# A nanobody against a putative pterin-4-alpha-carbinolamine dehydratase

The target is a putative pterin-4-alpha-carbinolamine dehydratase from a Marinimicrobia bacterium.

Target sequence: MSCLSENEIQDRLLELNGWNFNENAVRKTFTFETYMESIGFINRLAEIAEEANHHPDMVVGWCRIDVAFTSHDQGGVTLACIQMAKAAESVL

Starting nanobody, numbered sequentially: EVQLVESGGGVVQPGGSLRLSCAASGFTISSYFMYWYRQAAGIERELIASIWPSGFTLYVDSVKGRFTISRDNSENTMYLQMNSLRAEDTGLYYCASAKNGPDTSVDSIDYWGQGTLVTVSS

Structure prediction before any mutation:
Amino acid sequence: MSCLSENEIQDRLLELNGWNFNENAVRKTFTFETYMESIGFINRLAEIAEEANHHPDMVVGWCRIDVAFTSHDQGGVTLACIQMAKAAESVL
Amino acid sequence: EVQLVESGGGVVQPGGSLRLSCAASGFTISSYFMYWYRQAAGIERELIASIWPSGFTLYVDSVKGRFTISRDNSENTMYLQMNSLRAEDTGLYYCASAKNGPDTSVDSIDYWGQGTLVTVSS
């Protein structure tokens, strides 16, 4: 498993809506109509992250969840991070 | 000895359907990340669908809504139901398994099948 170049990351992000690469992570902000919908998303994401042993950093605001994936072990964004971003979209 | 044996490939017209099977032996498929990859002539293998130990599934955009990955744990067999087939779906289809996911790079795969050929032509 190795870190992707920025060009590789940007190419992979073309298949995803609203994800960007900055501060050495792939990031997206999710917004919700209710607070409890946002908490439900967090719980569903946490379950798949635990199964994959690949966990996002999250900032929880008012109906707003900032999600970031990076590999701390590898020091950058890997294909696993891209798969986790796709997984986050599928549990939305 | 670990084996993955694909079957169900064949020739089909555009708009047709095929169901691929991947019979596994030597390990329990429900404990592994399981994948379908495909390889068109002159192109690197590409991931098209995943099923995780929990049963969670992911697809690439080009097959979403047309292909369904599934498994039967009692038969230790994974499936790919392919509907609304198109010419660009032609290729050699491989099943693959990895104990650890979700890294889908070819080098992260533990076991590969031999492939089954799907040809979509009029």

All structures and outcomes here are computed predictions, not measurements.

## CDR2 and the helical face around target E51 and A87

Step 1 makes the replacements W52F and L58R in CDR2 of the starting design, our first reference. Binder W52 lies against target I48, E51, A52 and A87, and L58 also touches A87. If both go ahead, the reference is predicted to remain by far the better binder. The variant cannot be placed reliably, perhaps because a smaller ring and a new charge suit this largely nonpolar patch poorly.

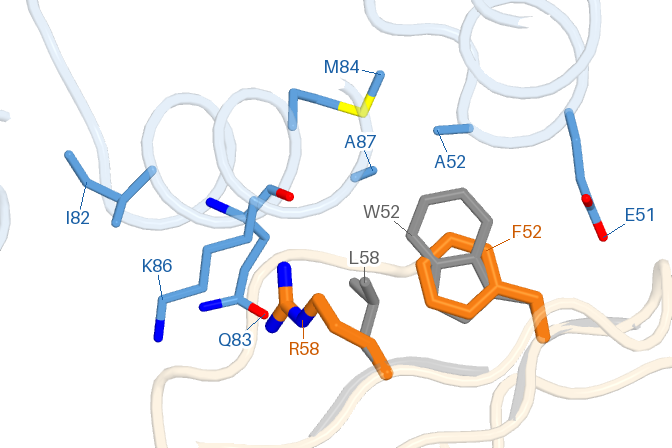
W52F and L58R overlaid on the reference pose near target E51, A52 and A87, with old side chains gray, new ones orange and target residues blue. These views use one predicted model apiece and draw its polar contacts as dashes; a bond that most other predictions lack is treated as absent in the text.

Step 2 combines F56Y with D103E. Binder F56 covers target I48, A87, S90 and V91, while D103, in CDR3, rests on M1. The binder bearing both is expected to stick far worse than the reference. Both replacements are conservative, yet no dependable binding mode emerges, so contacts offer no explanation.

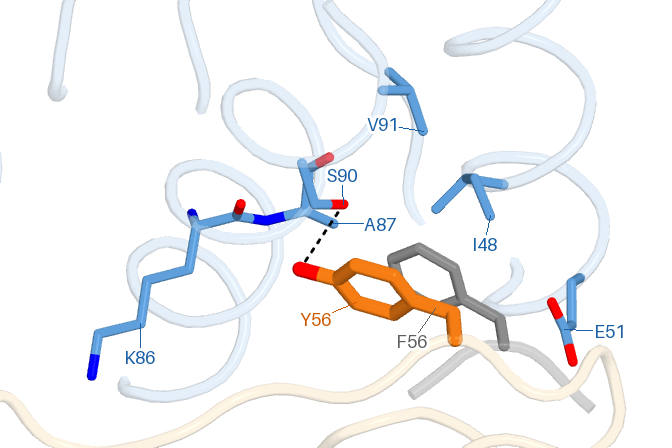
F56Y beside target I48, A87, S90 and V91.

Step 3 brings W52V, P53L and P102Q. Next to the tryptophan, binder P53 grazes target E51, and in CDR3, P102 sits against A52, A80, Q83 and M84. Were the binder to take on all three, the predicted result would be a large loss of binding. Its position becomes uncertain, plausibly because nonpolar packing is disturbed in two loops at once.

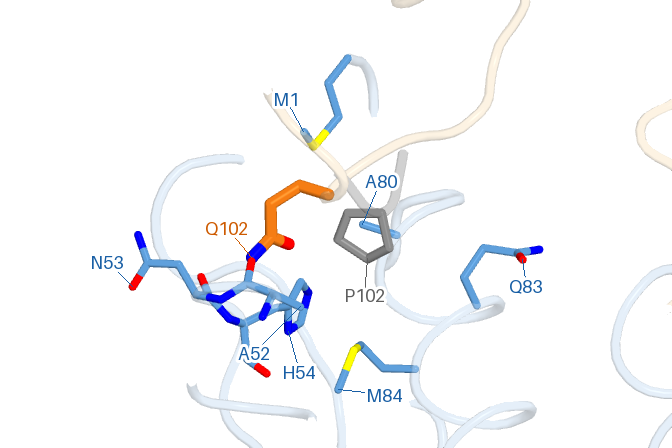
P102Q overlaid on the reference pose near target A52, A80, Q83 and M84.

Step 4 is S54D alone. Binder S54 hydrogen-bonds to target E51 through both backbone and side chain. Next to the reference, the variant is predicted to bind far worse. No convincing complex forms, and the likely reason is repulsion between the new carboxylate and that of E51.

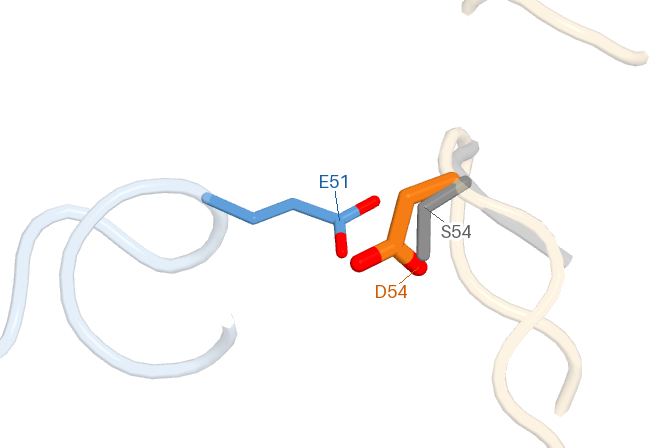
S54D overlaid on the reference pose beside target E51.

Step 5, W52N, replaces the ring spanning target I48, E51, A52 and A87. Introduced into the reference, it produces a large computed loss of binding. The docking is again unresolved, which suggests that a small polar amide cannot stand in for the broad indole surface.

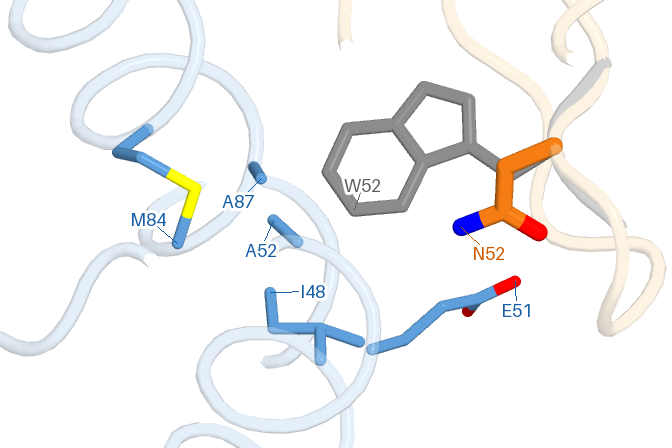
W52N overlaid on the reference pose near target I48, E51, A52 and A87.

Step 6 joins F56I, L58D and G101E. Binder F56 and L58 share target A87, and G101 just brushes A52. The modelled binder is likely much looser than the reference. D58 forms a salt bridge with target K86, and E101 hydrogen-bonds to H54 and touches A80. However, I56 only skims the surface, and binder W52 shifts from I48, E51 and A52 to Q83 and M84. The new polar contacts apparently do not make up for the displaced packing.

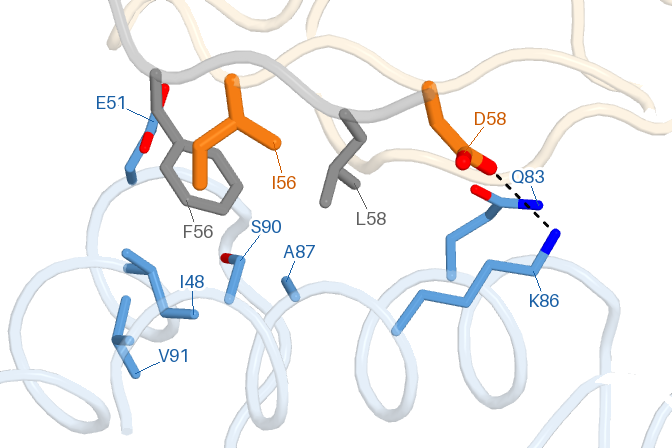
F56I and L58D with target I48, K86, A87 and S90.

Step 7 pairs S54D with F56R, changing the serine bonded to target E51 and the ring over I48 and A87. With these in place, the reference is expected to be much the stronger binder. The variant finds no settled orientation. Arginine does not rescue the aspartate, and may add the cost of burying a charge.

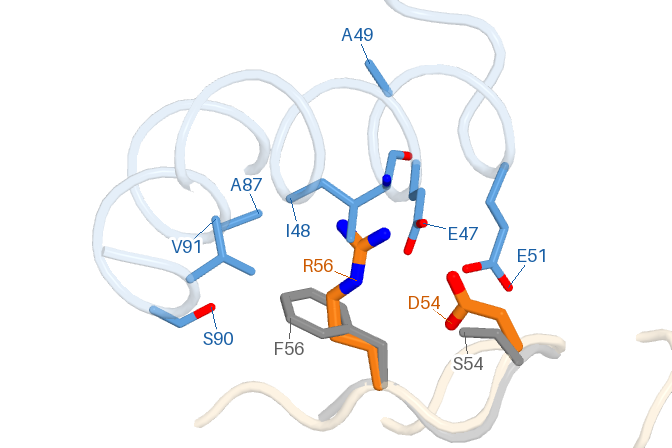
F56R and S54D overlaid on the reference pose near target I48, E51 and A87.

Step 8 isolates F56Y, at the ring touching target I48, A87, S90 and V91. The tyrosine-bearing binder is predicted to hold on far less well than the reference. There is no trustworthy geometry to inspect, but the added hydroxyl may lack room or a partner. This replacement could by itself account for step 2.

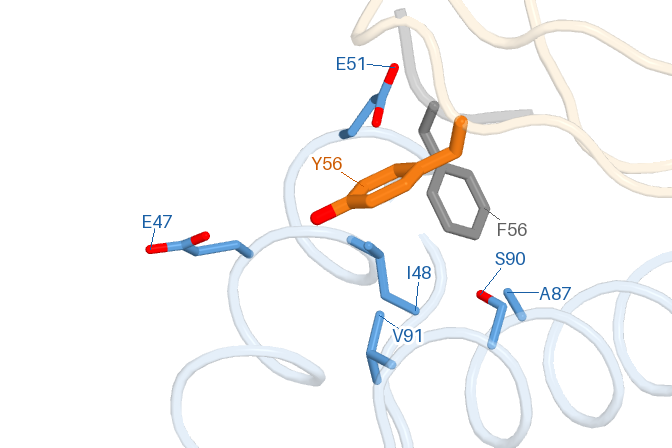
F56Y among target I48, E51, A87 and V91.

Step 9 combines S54N, F56Y and D103Y, at positions that contact target E51, the A87 patch and M1, respectively. Adopting them would bring a steep fall in predicted binding. The complex is poorly defined, and since F56Y is damaging alone, we learn little about the other two.

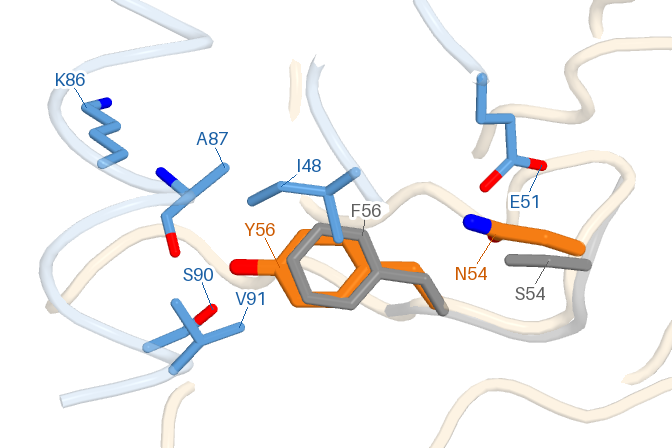
F56Y and S54N overlaid on the reference pose near target I48, E51 and A87.

Step 10 tries S54R at the serine bonded to target E51. Compared with the reference, this variant is predicted to bind better, and it becomes the new reference. R54 keeps the backbone hydrogen bond and lies along E51. Binder G55 adds a backbone bond to E51, F33 reaches A52 and W52 reaches M84, although F56 leaves S90. A positive side chain plausibly suits the glutamate where aspartate did not, though no salt bridge appears.

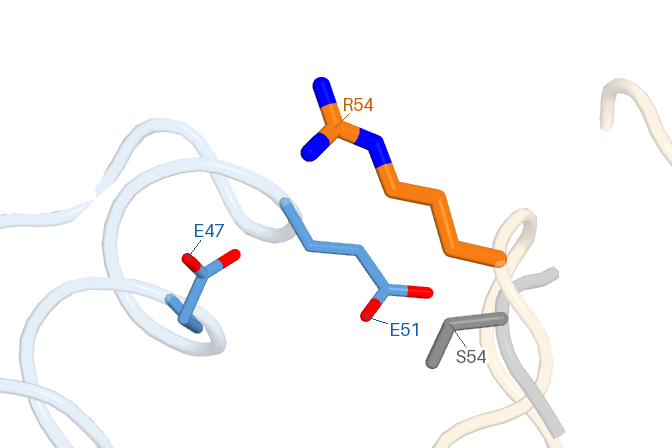
S54R beside target E47 and E51.

## The CDR loops, from the helical face to target M1 and H54

Step 11 makes F56L and S108E. Binder F56 now rests on target I48 and A87, while S108 scarcely reaches M1. Together they produce a computed gain in binding, and both are carried forward. L56 retains A87, and E108 lies against M1 and hydrogen-bonds to its backbone. Binder W52 trades I48 for A87, G55 loses its bond to E51, and framework D61 meets target E15 despite their like charges. The new hold on the N-terminus may help, but neither replacement is tested alone.

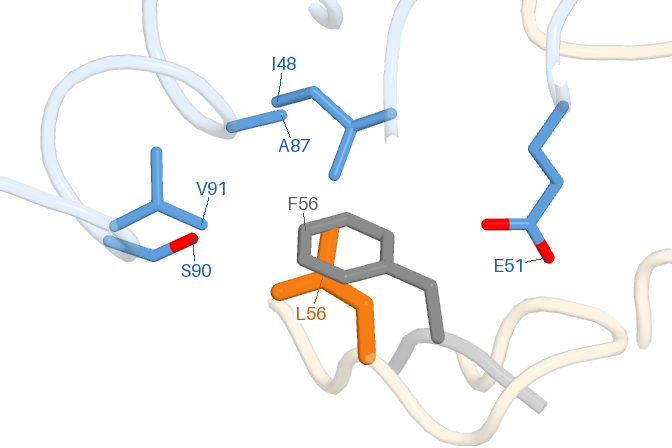
F56L near target I48, A87, S90 and V91.

Step 12 is P102D, at the proline nestled against target A52, A80, Q83 and M84. The prediction is a looser binder than the reference. D102 makes a backbone-to-backbone bond with A52 and a hydrogen bond to H54, but lies near the acidic target D73. Binder L47 and S50 gain contacts with Q83, while D103 leaves M1 and A80 and T104 leaves Q83. Repulsion and lost CDR3 packing probably outweigh the gains.

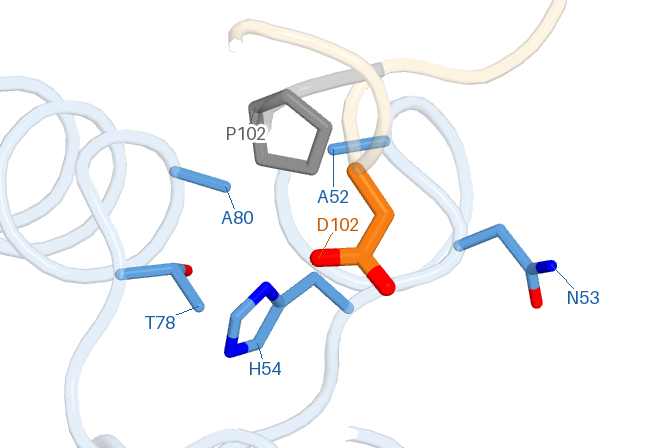
P102D near target A52, H54 and A80, with the earlier binder overlaid on the new pose.

Step 13 makes F33L, in CDR1, and L56D. The old residues cover target A52 and A87, respectively. If both are made, the reference is predicted to stay far ahead. No reliable placement results, and I suspect that a carboxylate facing alanine is costly, although the lost ring at 33 may also matter.

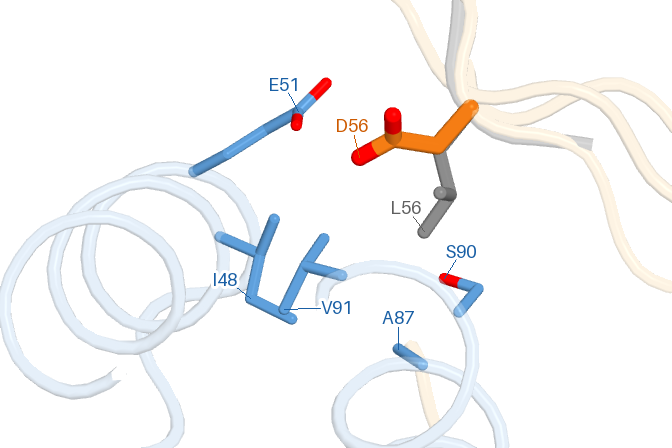
L56D overlaid on the reference pose near target I48, A87 and V91.

Step 14 brings Y59F, G101N and D103F. The backbone of binder Y59 bonds to target K86, G101 brushes A52, and D103 touches M1 and A80. The binder carrying these is expected to stick far worse than the reference. F59 and N101 keep no consistent contact, while F103 occupies A52, A80, Q83 and M84. That is the patch used by binder P102, which loses A80, so the new ring may be pushing the loop out of register.

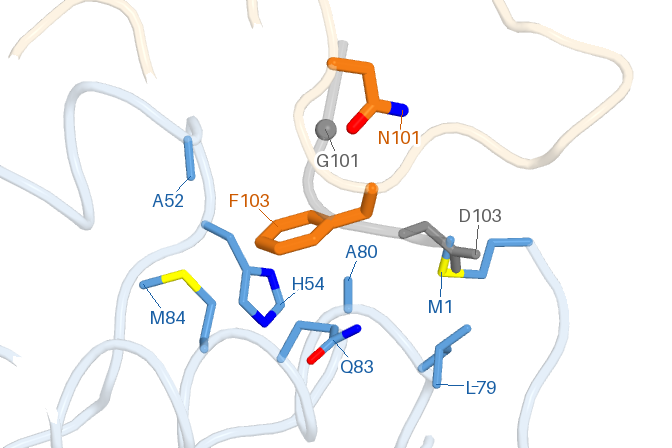
D103F and G101N with target M1, A52, A80, Q83 and M84.

Step 15 combines R54S, P102D and T104V. Binder R54 lies along target E51, P102 covers the patch around A80, and T104 touches Q83. Taking on all three improves predicted binding, and this becomes the reference. S54 recovers its side-chain bond to E51, D102 bonds to A52 and H54 as before, and V104 packs against L79, A80 and Q83. Binder W52 regains I48, while E108 loses its bond to M1.

P102D was unfavorable alone, so one or both companions must change the balance. Valine swaps threonine's hydroxyl for a methyl and may restore the nonpolar packing lost with the proline, but its effect cannot be separated from that of R54S.

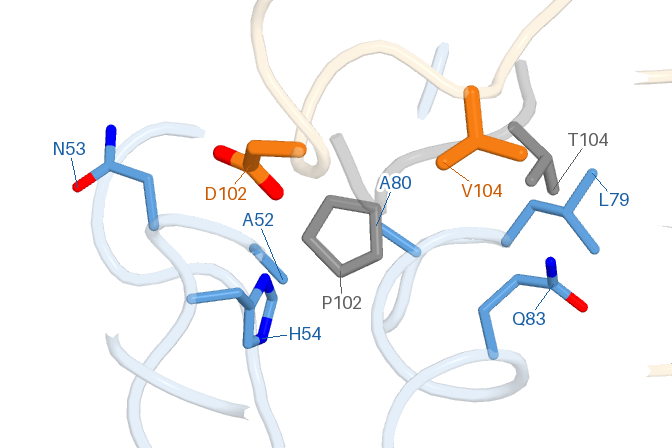
P102D and T104V near target A52, H54, L79 and Q83, with the earlier binder overlaid on the new pose.

Step 16, D102F, replaces the aspartate that bonds to target A52 and H54 and sits near D73. Beside the reference, the variant is modelled as binding far worse. F102 keeps the backbone bond and contacts A52, Q83 and M84, but the H54 bond goes. Binder S50 also loses its bond to Q83, L56 its contact with A87, and D61 its backbone bond to E15. The bulky ring seems to unseat the wider interface.

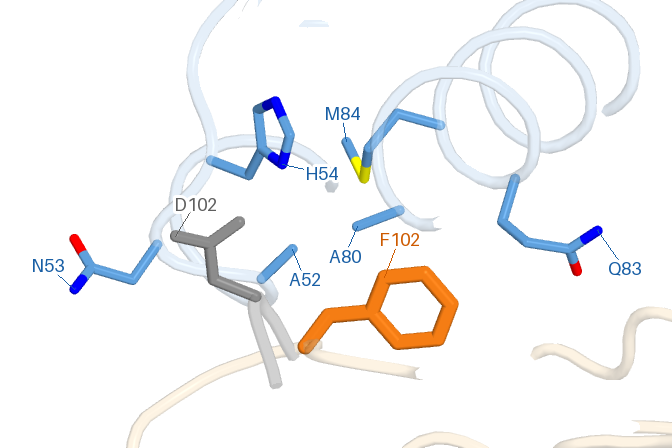
D102F among target A52, H54, Q83 and M84.

## The helical contacts at target E51, L79 and A87

Step 17 pairs S54R with V104L. Binder S54 bonds to target E51, and V104 rests on L79, A80 and Q83. Put into the reference, the pair produces a large predicted loss of binding. R54 lies along E51 again and L104 touches the same residues as valine, but D102 switches its hydrogen bond from target H54 to N53, and E108 loses one to S2. The longer leucine may shift CDR3, or arginine, helpful earlier, may not suit this arrangement.

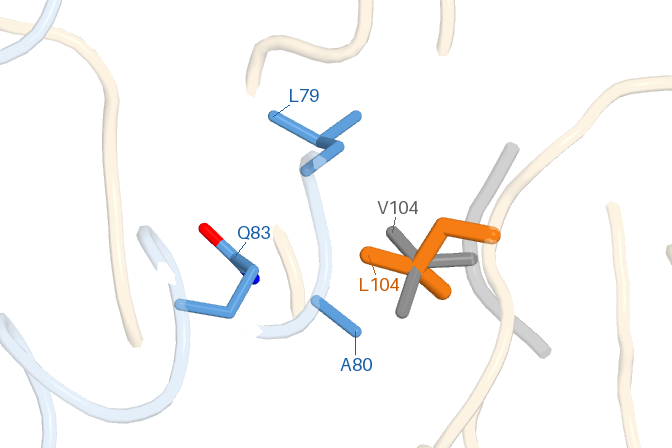
V104L against target L79, A80 and Q83.

Step 18 is L56M, at the leucine touching target A87. The computed binder is likely on a par with the reference, so leucine stays. M56 reaches I48 as well as A87, an extra contact perhaps offset by the cost of ordering a more flexible side chain.

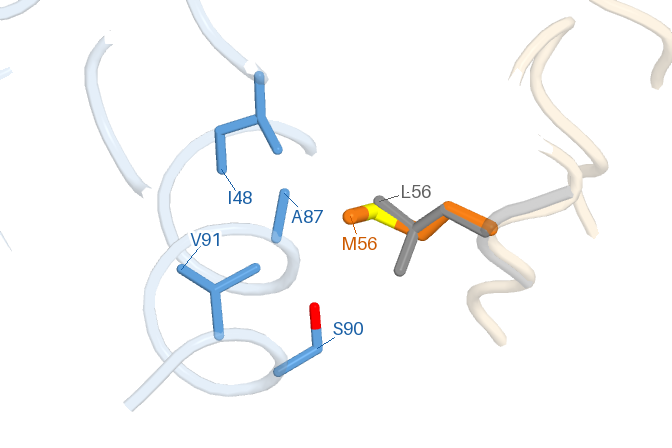
L56M near target I48, A87, S90 and V91.

## The interface as a whole

The best design is that of step 15, which differs from the start by F56L, P102D, T104V and S108E. It is predicted to bind far better than the starting nanobody, with a confidently modelled interface.

Final sequence: EVQLVESGGGVVQPGGSLRLSCAASGFTISSYFMYWYRQAAGIERELIASIWPSGLTLYVDSVKGRFTISRDNSENTMYLQMNSLRAEDTGLYYCASAKNGDDVSVDEIDYWGQGTLVTVSS

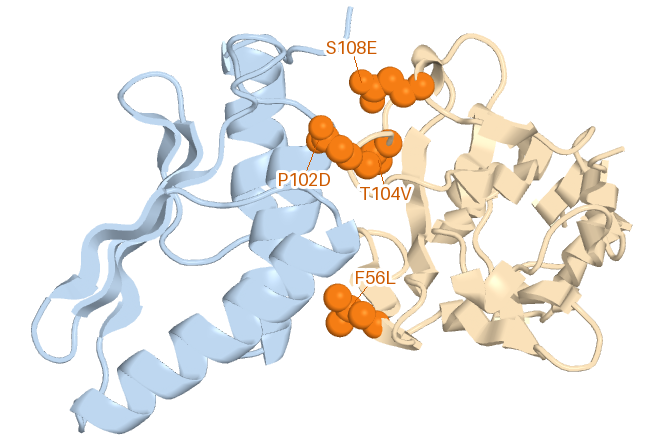
The final complex, with the target pale blue, the binder pale orange and side chains that differ from the start as orange spheres.

The predictions favor a nonpolar center over the target's helices. Binder W52 covers I48, E51, A52, M84 and A87, flanked by F33 on A52, L58 on Q83, K86 and A87, and leucine or methionine at 56. Facing target E51, position 54 does well with a hydrogen-bond donor: serine in the final design, or arginine with the starting CDR3. In CDR3, the favored combination is D102 bonded to target A52 and H54, a compact V104 on L79, A80 and Q83, and E108 reaching the N-terminus, though each was accepted only alongside other replacements.

The predictions argue most directly against asparagine at 52, aspartate at 54, tyrosine at 56 and phenylalanine at 102. Other smaller residues at 52, charged or beta-branched ones at 56, aromatics at 103 and leucine at 104 also fare badly, but appear only in combinations. On this target, a new contact seems worth having only if W52 and CDR3 stay well seated.